# Design review of an antibody Fv against GlvR

The target was the HTH-type transcriptional regulator GlvR from Thomasclavelia ramosa.

Target sequence: MLINQLDDEIIKNLSQSELYILHYVYDHPDEVIDMSIQELAKAVAFSSATILRFCKKLNFSGFAEFKFALKQQNKEIANLKKPISSMDSITSLYDDID

Starting Fv, numbered sequentially along each chain: VH: QVQLQQSGAELAKPGASVNLSCKASGYDFDRYSIHWVKQRPGQGLEWIGYIKALFDETSYNQQFKDKATLTADKSSSTAYMQLSRLTYEDSSVYYCARSNLFIKLFSRGIDVWGTGTTVTVSS VL: DVLMTQIPLSLPVSLGDQASISCRSSQNLLYYNGNNLLEWYLQKPGQSPKLLIYKGSNRFSGVPDRFSGSGSGTDFTLKISRVEAEDLGVYYCFQSLHTPLTFGSGTKLEIK

In silico complex, binder last:
């Protein structure tokens, strides 16, 4: 997924524009999952083509796959803050299937 | 040959301010964060904050928010820390050090440290 | 603030001994990506700190394999399999997950 695919080698290969995109996503993860590629392009002041190249450098086929990975990441962060119980764990698993 | 070169020792009076500099060489300054760390004589390390020059972004330990001001000049690859309203408790060695821009995602630690600047606050 | 508790504070050894240093965090350092955002630094007398271990167990470039980090979540250990004179100094653990970033109190490794 997003995080297990990201390492220092990928960072070295990002352009300055792509570093700005990553920074925006890093600071606004819940907002980005609800954006179109055009909305994100406007927010970061770069082209949709630049966002697509960013996604491909992170080993995603495109923006939709990138957003899915980010959405899973956000769910994992939220789950780390919850007390663990058998019911909560089961419910969280079934929510992920959706 | 990655280096962080820090400015020389500072002697200051209580109530004054000092400016410390940290010049980076051998790497692209914009691709890393610069952290500042305090060490009182014979004591441990305290994290002050970081600056990401590329994004003009700072993060501070709340304990230092009214004491330290972090800036950077991308054209000279230099980070700065101003310490204001100095007290005897501010007498310490201050280190600058670098990490990657996204420490939670791409942690490789704080891999290069400056040599430190000693600040002595004395009447 | 995340409290980083190191044990022991002072660790006298003979050269060639195994040394073990414990670091306990008041909060979980396991990030959702599976990485423990815990680092170990060595500060020799009169020198800047130097990175030894990142992500709990990864040796930084150039660090001898006699250094090993282990643990997860809140409990971490640094081991030195055979202490050499160059290993003497103060060891700090450090967490980089929770703001403010915090160091442990330090463990001084010294000759008996």
């Amino acid at each position: 997924m997003l995080i297990n695919q990201l390492d220092d080698e990928i960072i070295k290969n990002l352009s300055q524009s792509e570093l700005y995109i990553l920074h925006y996503v890093y600071d606004h993860p819940d907002e980005v999952i609800d954006m179109s590629i055009q909305e994100l392009a406007k927010a970061v002041a770069f082209s949709s083509a630049t966002i697509l190249r960013f996604c491909k450098k992170l080993n995603f086929s495109g923006f939709a796959e990138f957003k899915f990975a980010l959405k899973q990441q956000n769910k994992e962060i939220a789950n780390l803050k919850k007390p663990i119980s058998s019911m909560d764990s089961i419910t969280s698993l079934y929510d992920d299937i959706d | 040959q990655v280096q962080l070169q820090q400015s020389g020792a500072e002697l200051a009076k209580p109530g004054a301010s000092v400016n410390l500099s940290c010049k980076a060489s051998g790497y692209d300054f914009d691709r890393y964060s610069i952290h500042w760390v305090k060490q009182r004589p014979g004591q441990g390390l305290e994290w002050i904050g970081y600056i990401k020059a590329l994004f003009d972004e700072t993060s501070y330990n709340q304990q230092f928010k009214d004491k330290a001001t972090l800036t950077a000049d991308k054209s000279s690859s230099t980070a700065y820390m101003q310490l204001s309203r100095l007290t005897y408790e501010d007498s310490s060695v201050y280190y600058c050090a670098r990490s990657n821009l996204f420490i939670k995602l791409f942690s490789r630690g704080i891999d290069v440290w400056g040599t430190g600047t000693t600040v002595t606050v004395s009447s | 603030d995340v409290l980083m508790t190191q044990i022991p504070l002072s660790l006298p050894v003979s050269l060639g001994d195994q040394a073990s240093i414990s670091c306990r965090s008041s909060q979980n350092l396991l990030y959702y990506n599976g990485n423990n955002l815990l680092e170990w630094y060595l500060q020799k007398p009169g020198q800047s700190p130097k990175l030894l271990i990142y992500k709990g167990s990864n040796r930084f470039s150039g660090v001898p394999d006699r250094f090993s980090g282990s643990g997860s979540g809140t409990d971490f250990t640094l081991k030195i399999s055979r202490v050499e004179a160059e290993d003497l100094g103060v060891y700090y653990c450090f967490q980089s997950l929770h703001t403010p970033l915090t160091f442990g109190s330090g463990t001084k490794l010294e000759i008996k």

All structures and binding effects described here were computed, and none was measured.

## The heavy-chain loops and light CDR-L1

The first mutant combined heavy Phe55His, Glu57Gln and Arg108Tyr. Heavy Phe55 had rested on target Leu19, Tyr20 and His23, heavy Glu57 had hydrogen-bonded to that histidine, and heavy Arg108 had touched target Asp8. Judged against the starting design, the trio conferred greatly diminished predicted binding, so the start remained the incumbent. No reliable pose emerged, and no single mutation could be blamed.

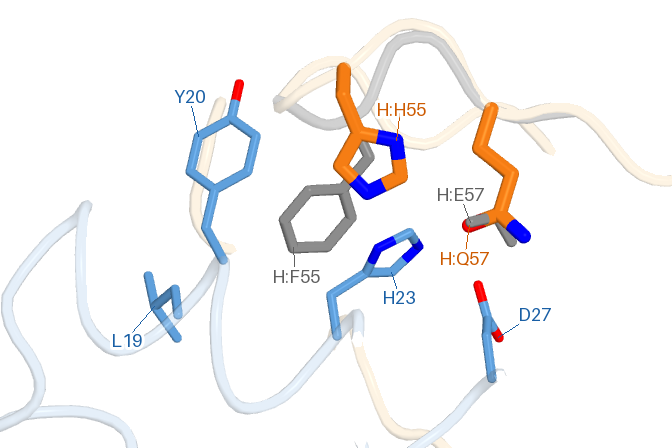
Heavy Phe55His and Glu57Gln are overlaid on the earlier pose, old side chains gray and new orange, with target Leu19, Tyr20, His23 and Asp27 in blue. Each close-up shows one of several predicted models, with close polar atoms joined by dashes; a bond that most other predictions lack is treated as absent in the text.

Light Tyr32Leu replaced a ring that hydrogen-bonded to target Gln73 and lay against Glu76, Ile77 and Leu80. The mutant was predicted to bind about as tightly as the incumbent and was not kept. In a shifted pose, leucine met target Ile3 and Ile77, while heavy Asp30 bonded to target Gln16, perhaps offsetting the losses.

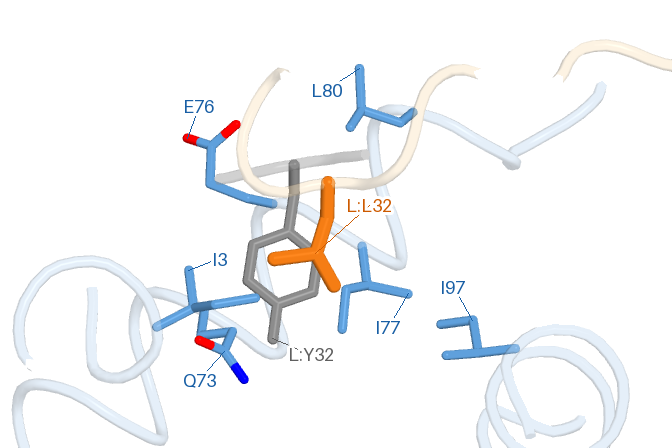
Light Tyr32Leu is shown with target Ile3, Gln73, Glu76, Ile77 and Leu80.

Heavy Leu54Trp enlarged a residue nestled against target Gln16, Leu19 and Tyr20, its backbone hydrogen-bonded to that tyrosine. Modelling suggested far poorer binding, and the incumbent stood. The mutant could not be placed with confidence, possibly because the indole was too bulky.

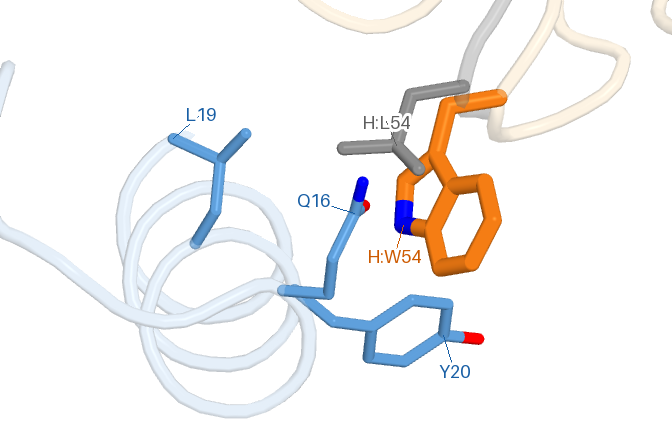
Heavy Leu54Trp is shown with target Gln16, Leu19 and Tyr20.

Heavy Asp30Leu, heavy Ile103Leu and light Asn33Arg changed residues that only grazed target Gln16, Tyr26 and Asn4, respectively. Against the incumbent, they conferred improved predicted binding, and all three were carried forward. The leucines stayed peripheral, the arginine brushed target Met1, Ile3 and Asn4, and light Tyr31 gained contact with target Ile77. These small changes did not reveal which mutation mattered.

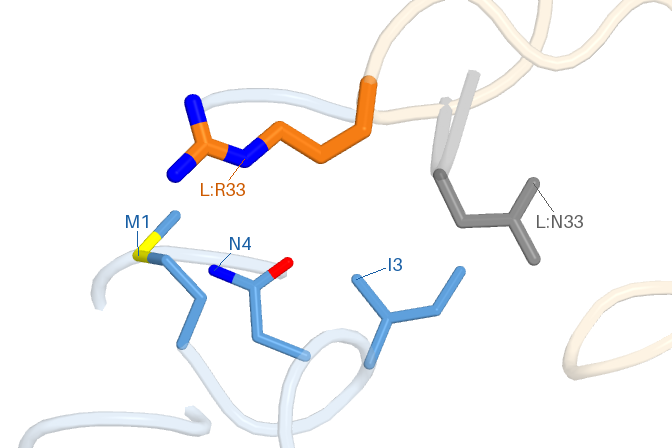
Light Asn33Arg is shown with target Met1, Ile3 and Asn4.

## Around target Asp8 and Leu19

Heavy Arg108Lys altered a residue that now formed a salt bridge with target Asp8. The modelled complex held about as tightly as the incumbent's, and arginine stayed. Lysine lay against the same aspartate and preserved the bridge, suggesting that either positive side chain could serve.

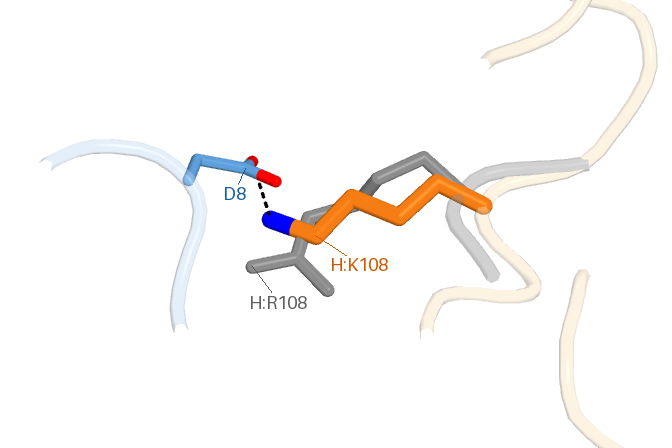
Heavy Arg108Lys is shown with target Asp8.

Heavy Leu54Gln put an amide where leucine met target Gln16, Leu19 and Tyr20. The calculation suggested poorer binding, so leucine was retained. Glutamine kept only the target Leu19 contact and lost the backbone hydrogen bond. Together with the tryptophan result, this implied a preference for a medium-sized hydrophobic residue.

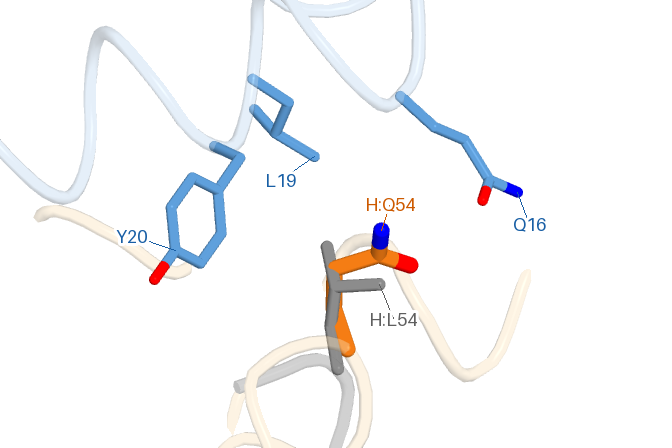
Heavy Leu54Gln is shown with target Gln16, Leu19 and Tyr20.

Heavy Phe106His changed a ring whose only steady partner was target Ile11. Relative to the incumbent, it conferred improved computed binding and was adopted. Histidine still touched target Ile11, added Asp7 and Asp8, and hydrogen-bonded to Asp8. A polar ring probably suited this boundary between hydrophobic and acidic residues.

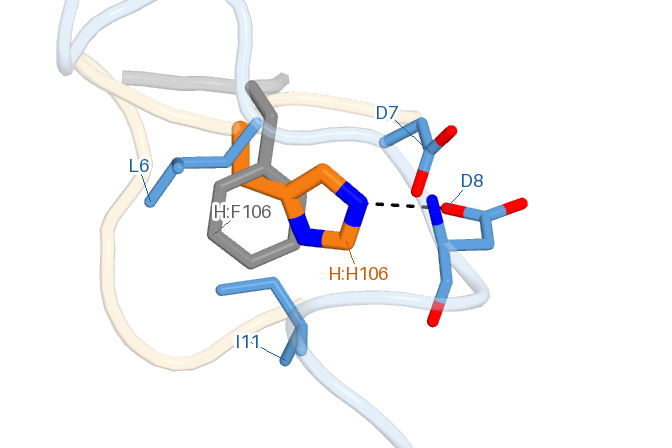
Heavy Phe106His is shown with target Leu6, Asp7, Asp8 and Ile11.

## The target helices bearing Tyr26 and Ile77

Heavy Phe102Tyr, heavy Arg108Asn and light Tyr31Trp came together. The original phenylalanine had lain against target Leu22, His23 and Tyr26, the arginine had paired with target Asp8, and the tyrosine had touched target Ile77. The mutant was predicted to bind much less tightly than the incumbent and was dropped. The pose moved, leaving heavy Tyr102 on target Leu22 alone, heavy Asn108 hydrogen-bonded to target Asp8 and light Trp31 on target Leu80. Heavy Lys104 left target Tyr26, and heavy His106 lost its hydrogen bond. The three effects could not be separated.

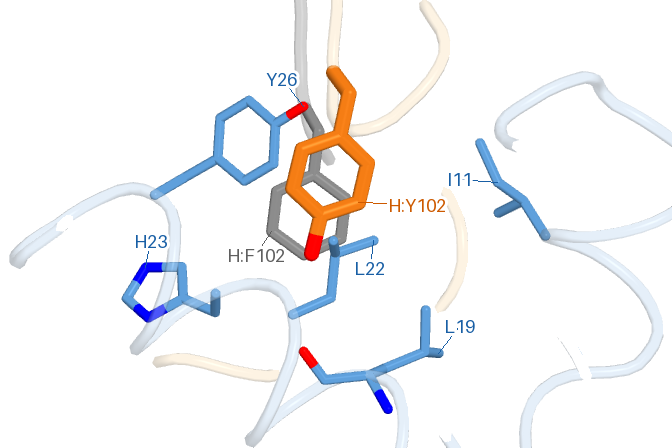
Heavy Phe102Tyr is shown with target Leu22, His23 and Tyr26.

Light Tyr31Asn, made alone, shortened the side chain resting on target Ile77. Modelling pointed to far poorer binding, and the mutation was discarded. Asparagine found no stable partner, the pose shifted, and heavy Lys104 again left target Tyr26. The light-chain contact may therefore have helped orient the whole Fv.

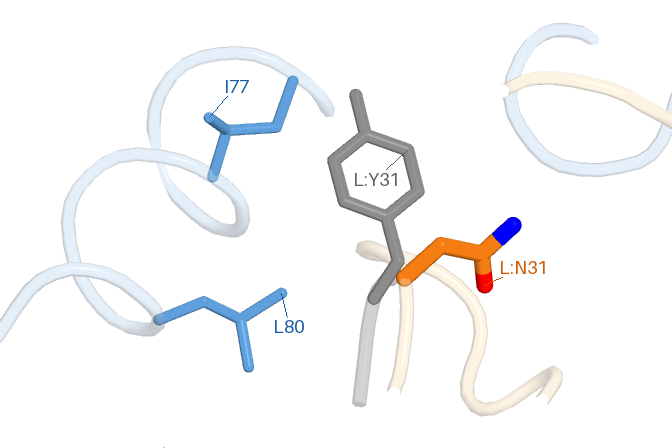
Light Tyr31Asn is shown with target Ile77 and Leu80.

Heavy Arg31Leu replaced a side chain that hydrogen-bonded to the backbone of target Ile11 and Leu14 and leaned on Leu19. Judged against the incumbent, it conferred diminished predicted binding and was set aside. Leucine only skimmed target Lys12 and Leu19. The likely cost was the loss of arginine's hydrogen-bond donors, which suit exposed backbone carbonyls.

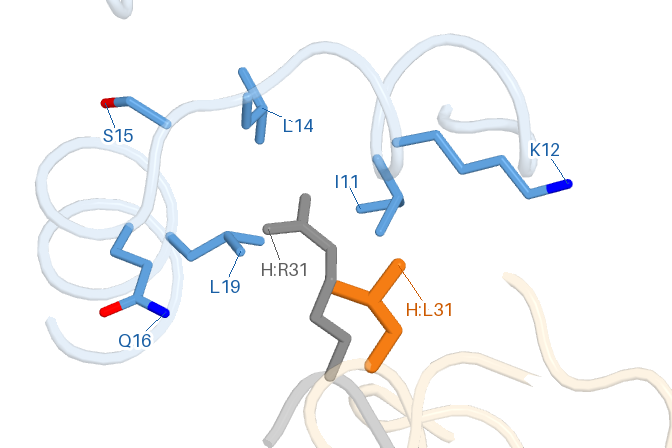
Heavy Arg31Leu is shown with target Ile11, Lys12, Leu14 and Leu19.

Heavy Phe55Val removed the ring spanning target Leu19, Tyr20 and His23. The mutant was expected to bind about as tightly as the incumbent, which stayed. Valine held target Tyr20 and His23 in a shifted pose, while heavy Leu101 and Phe102 covered target Leu19. Heavy Lys52 took over from Glu57 in bonding to target His23. Neighbours apparently compensated, even though heavy Lys104 lost target Tyr26.

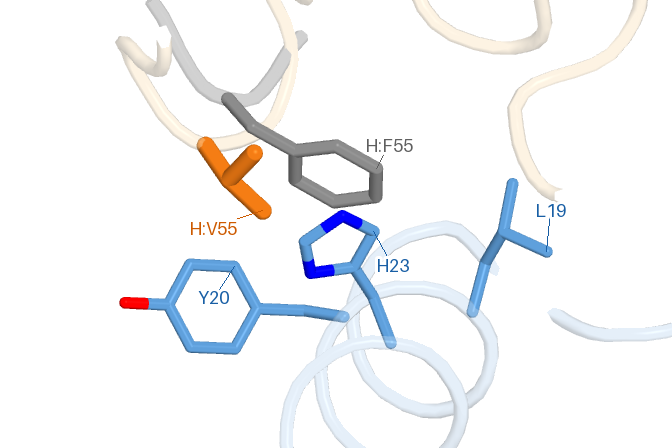
Heavy Phe55Val is shown with target Leu19, Tyr20 and His23.

Heavy Phe102Met substituted a flexible chain for the ring against target Leu22, His23 and Tyr26. Computation suggested much poorer binding, so phenylalanine remained. Methionine reached the first two, but the pose moved and both it and heavy Lys104 lacked contact with target Tyr26. A rigid, nonpolar ring probably braced the loop there.

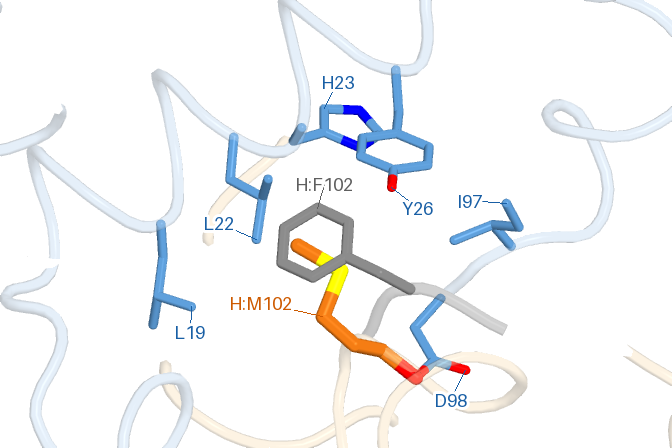
Heavy Phe102Met is shown with target Leu19, Leu22, His23 and Tyr26.

Light Tyr31Arg placed a positive charge at the position touching target Ile77. Compared with the incumbent, it conferred essentially no change in predicted binding and was not adopted. Arginine kept that contact and light Leu30 gained target Leu80, though light Arg33 lost a salt bridge to target Glu76. Reaching the isoleucine seemed to matter more than aromaticity.

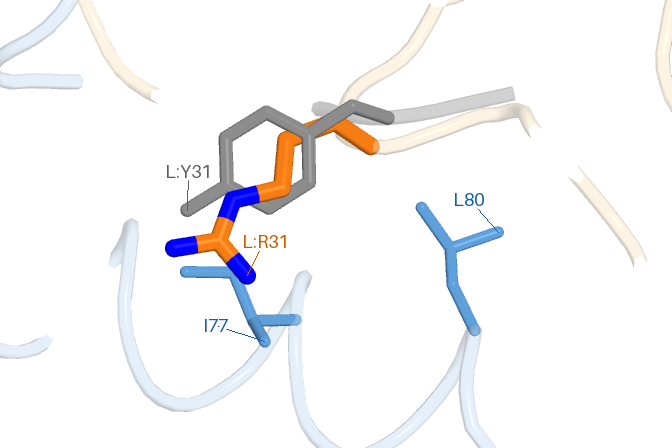
Light Tyr31Arg is shown with target Ile77 and Leu80.

## Target His23 and the N-terminal segment

Heavy Phe55Trp, Glu57Arg and Leu105Lys were combined. The phenylalanine had covered target Leu19, Tyr20 and His23, the glutamate had bonded to target His23 near the like-charged Asp27, and the leucine had touched target Ile3, Asn4 and Tyr26. The mutant was predicted to bind far less tightly than the incumbent and was rejected. Without a dependable pose, contacts could not explain the result.

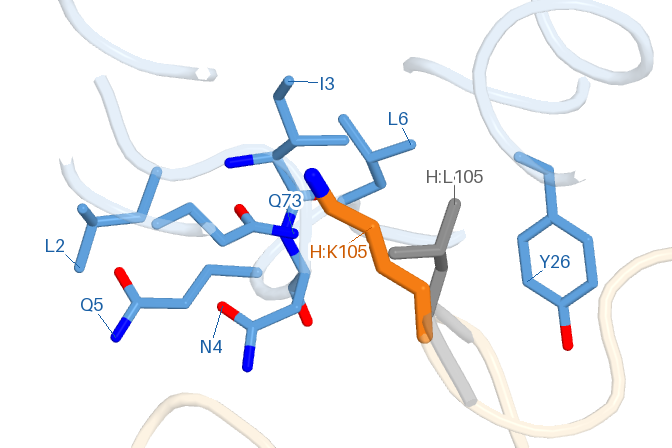
Heavy Leu105Lys is overlaid on the earlier pose with target Ile3, Asn4, Leu6 and Tyr26.

Another mutant joined heavy Glu57Ile with light Tyr32Ala and Asn35Phe. The glutamate had bonded to target His23, the tyrosine had contacted target Leu2, Asn4, Gln73, Glu76 and Ile77, and the asparagine had grazed target Asn4. Modelling suggested far poorer binding, and none was kept. Isoleucine rested on target His23 without a hydrogen bond, alanine made only glancing contacts, and phenylalanine met target Asn4 and Gln5. Heavy Phe102's packing and Lys104's backbone bond with target Tyr26 disappeared, a plausible cause that could not be traced to one mutation.

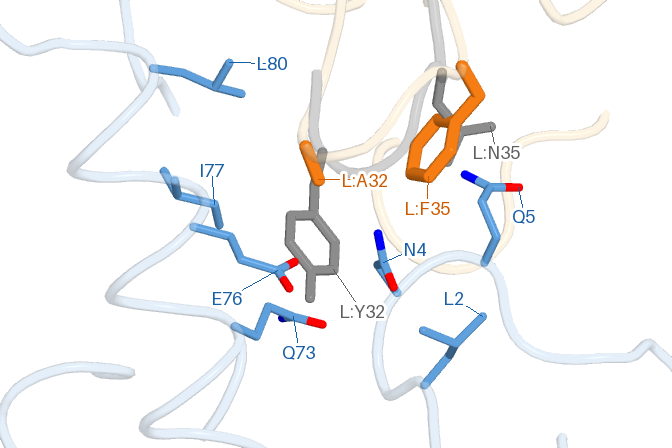
Light Tyr32Ala and Asn35Phe are shown with target Asn4, Gln5, Gln73, Glu76 and Ile77.

Light Tyr32Ser alone trimmed that same tyrosine, which lay between the target's N-terminus and its Gln73 to Ile77 stretch. Judged against the incumbent, it conferred improved predicted binding and was carried forward. Serine hydrogen-bonded to target Asn4, and the backbones of heavy Leu103, heavy Leu105 and light Arg33 gained bonds to target Tyr26, Leu6 and Gln5, respectively. A small polar residue may have let the loops settle closer while supplying a bond that leucine and alanine could not.

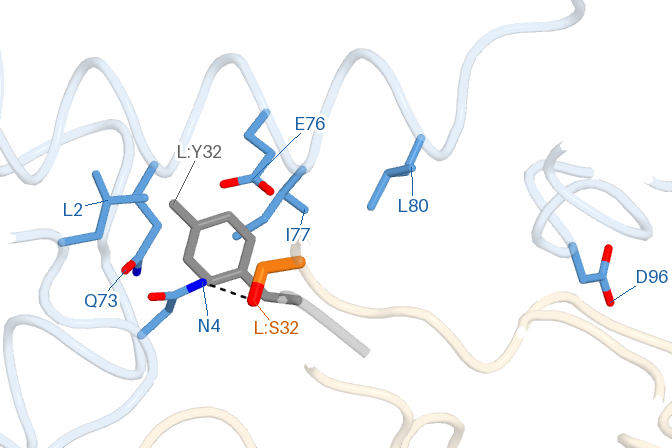
Light Tyr32Ser is shown with target Leu2, Asn4, Gln73, Glu76 and Ile77.

Light Tyr31Asp put a short acid in place of the ring on target Ile77. The mutant was computed to bind much less tightly than the incumbent and was dropped. Aspartate made no lasting contact, the pose shifted, and heavy Phe102, Leu103 and Lys104 lost interactions with target Tyr26. As with asparagine, the side chain was probably too short and polar.

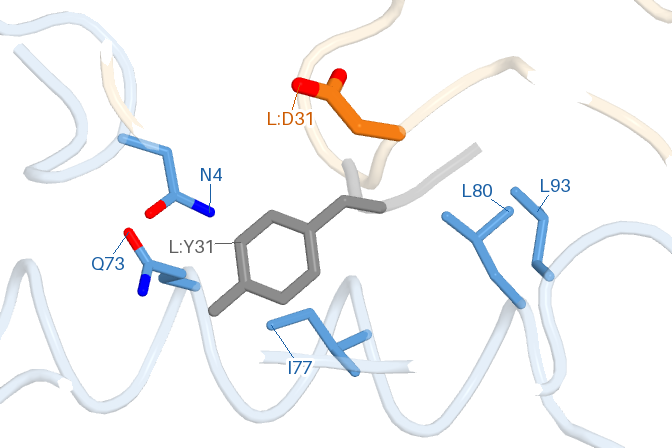
Light Tyr31Asp is shown with target Asn4, Gln73, Ile77 and Leu80.

Light Arg33Gln neutralized a residue whose backbone hydrogen-bonded to target Gln5. The calculation suggested roughly unchanged binding, and the incumbent stood. Glutamine kept that backbone bond and added another to target Glu76, so the charge appeared dispensable in this setting.

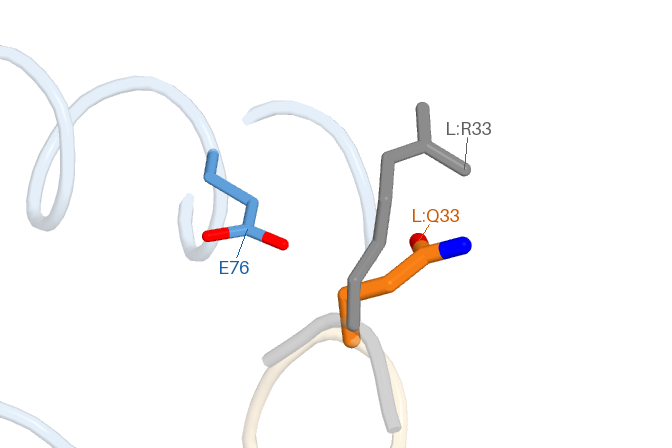
Light Arg33Gln is shown with target Glu76.

## The whole interface

The best design was the light Tyr32Ser mutant, which also carried heavy Asp30Leu, Ile103Leu and Phe106His and light Asn33Arg. It was predicted to bind far better than the start, with a confidently modelled interface.

Final sequence: VH: QVQLQQSGAELAKPGASVNLSCKASGYDFLRYSIHWVKQRPGQGLEWIGYIKALFDETSYNQQFKDKATLTADKSSSTAYMQLSRLTYEDSSVYYCARSNLFLKLHSRGIDVWGTGTTVTVSS VL: DVLMTQIPLSLPVSLGDQASISCRSSQNLLYSRGNNLLEWYLQKPGQSPKLLIYKGSNRFSGVPDRFSGSGSGTDFTLKISRVEAEDLGVYYCFQSLHTPLTFGSGTKLEIK

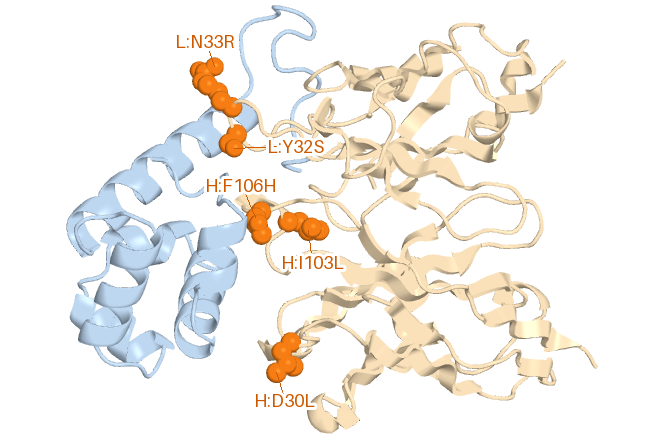
The final complex is shown with the target pale blue, the binder pale orange and the mutated side chains as orange spheres.

The predictions favored a CDR-H3 seated on target Tyr26, with phenylalanine at heavy 102 and backbone hydrogen bonds from heavy 103 and 104. Target Asp8 was best served by histidine at heavy 106 and a positive residue at heavy 108. Nearby, the models preferred arginine at heavy 31 for the target backbone and leucine at heavy 54 for target Leu19 and Tyr20. Light 31 needed enough reach to rest on target Ile77, as tyrosine and arginine had, and light 32 did best with a small hydrogen-bonding serine. Heavy 55 tolerated valine, and light 33 glutamine.

The predictions argued against short polar residues at light 31, methionine at heavy 102, leucine at heavy 31, and very bulky or polar residues at heavy 54. Every mutant that replaced heavy Glu57 also fared badly, but each carried other mutations, so its own importance remained unsettled.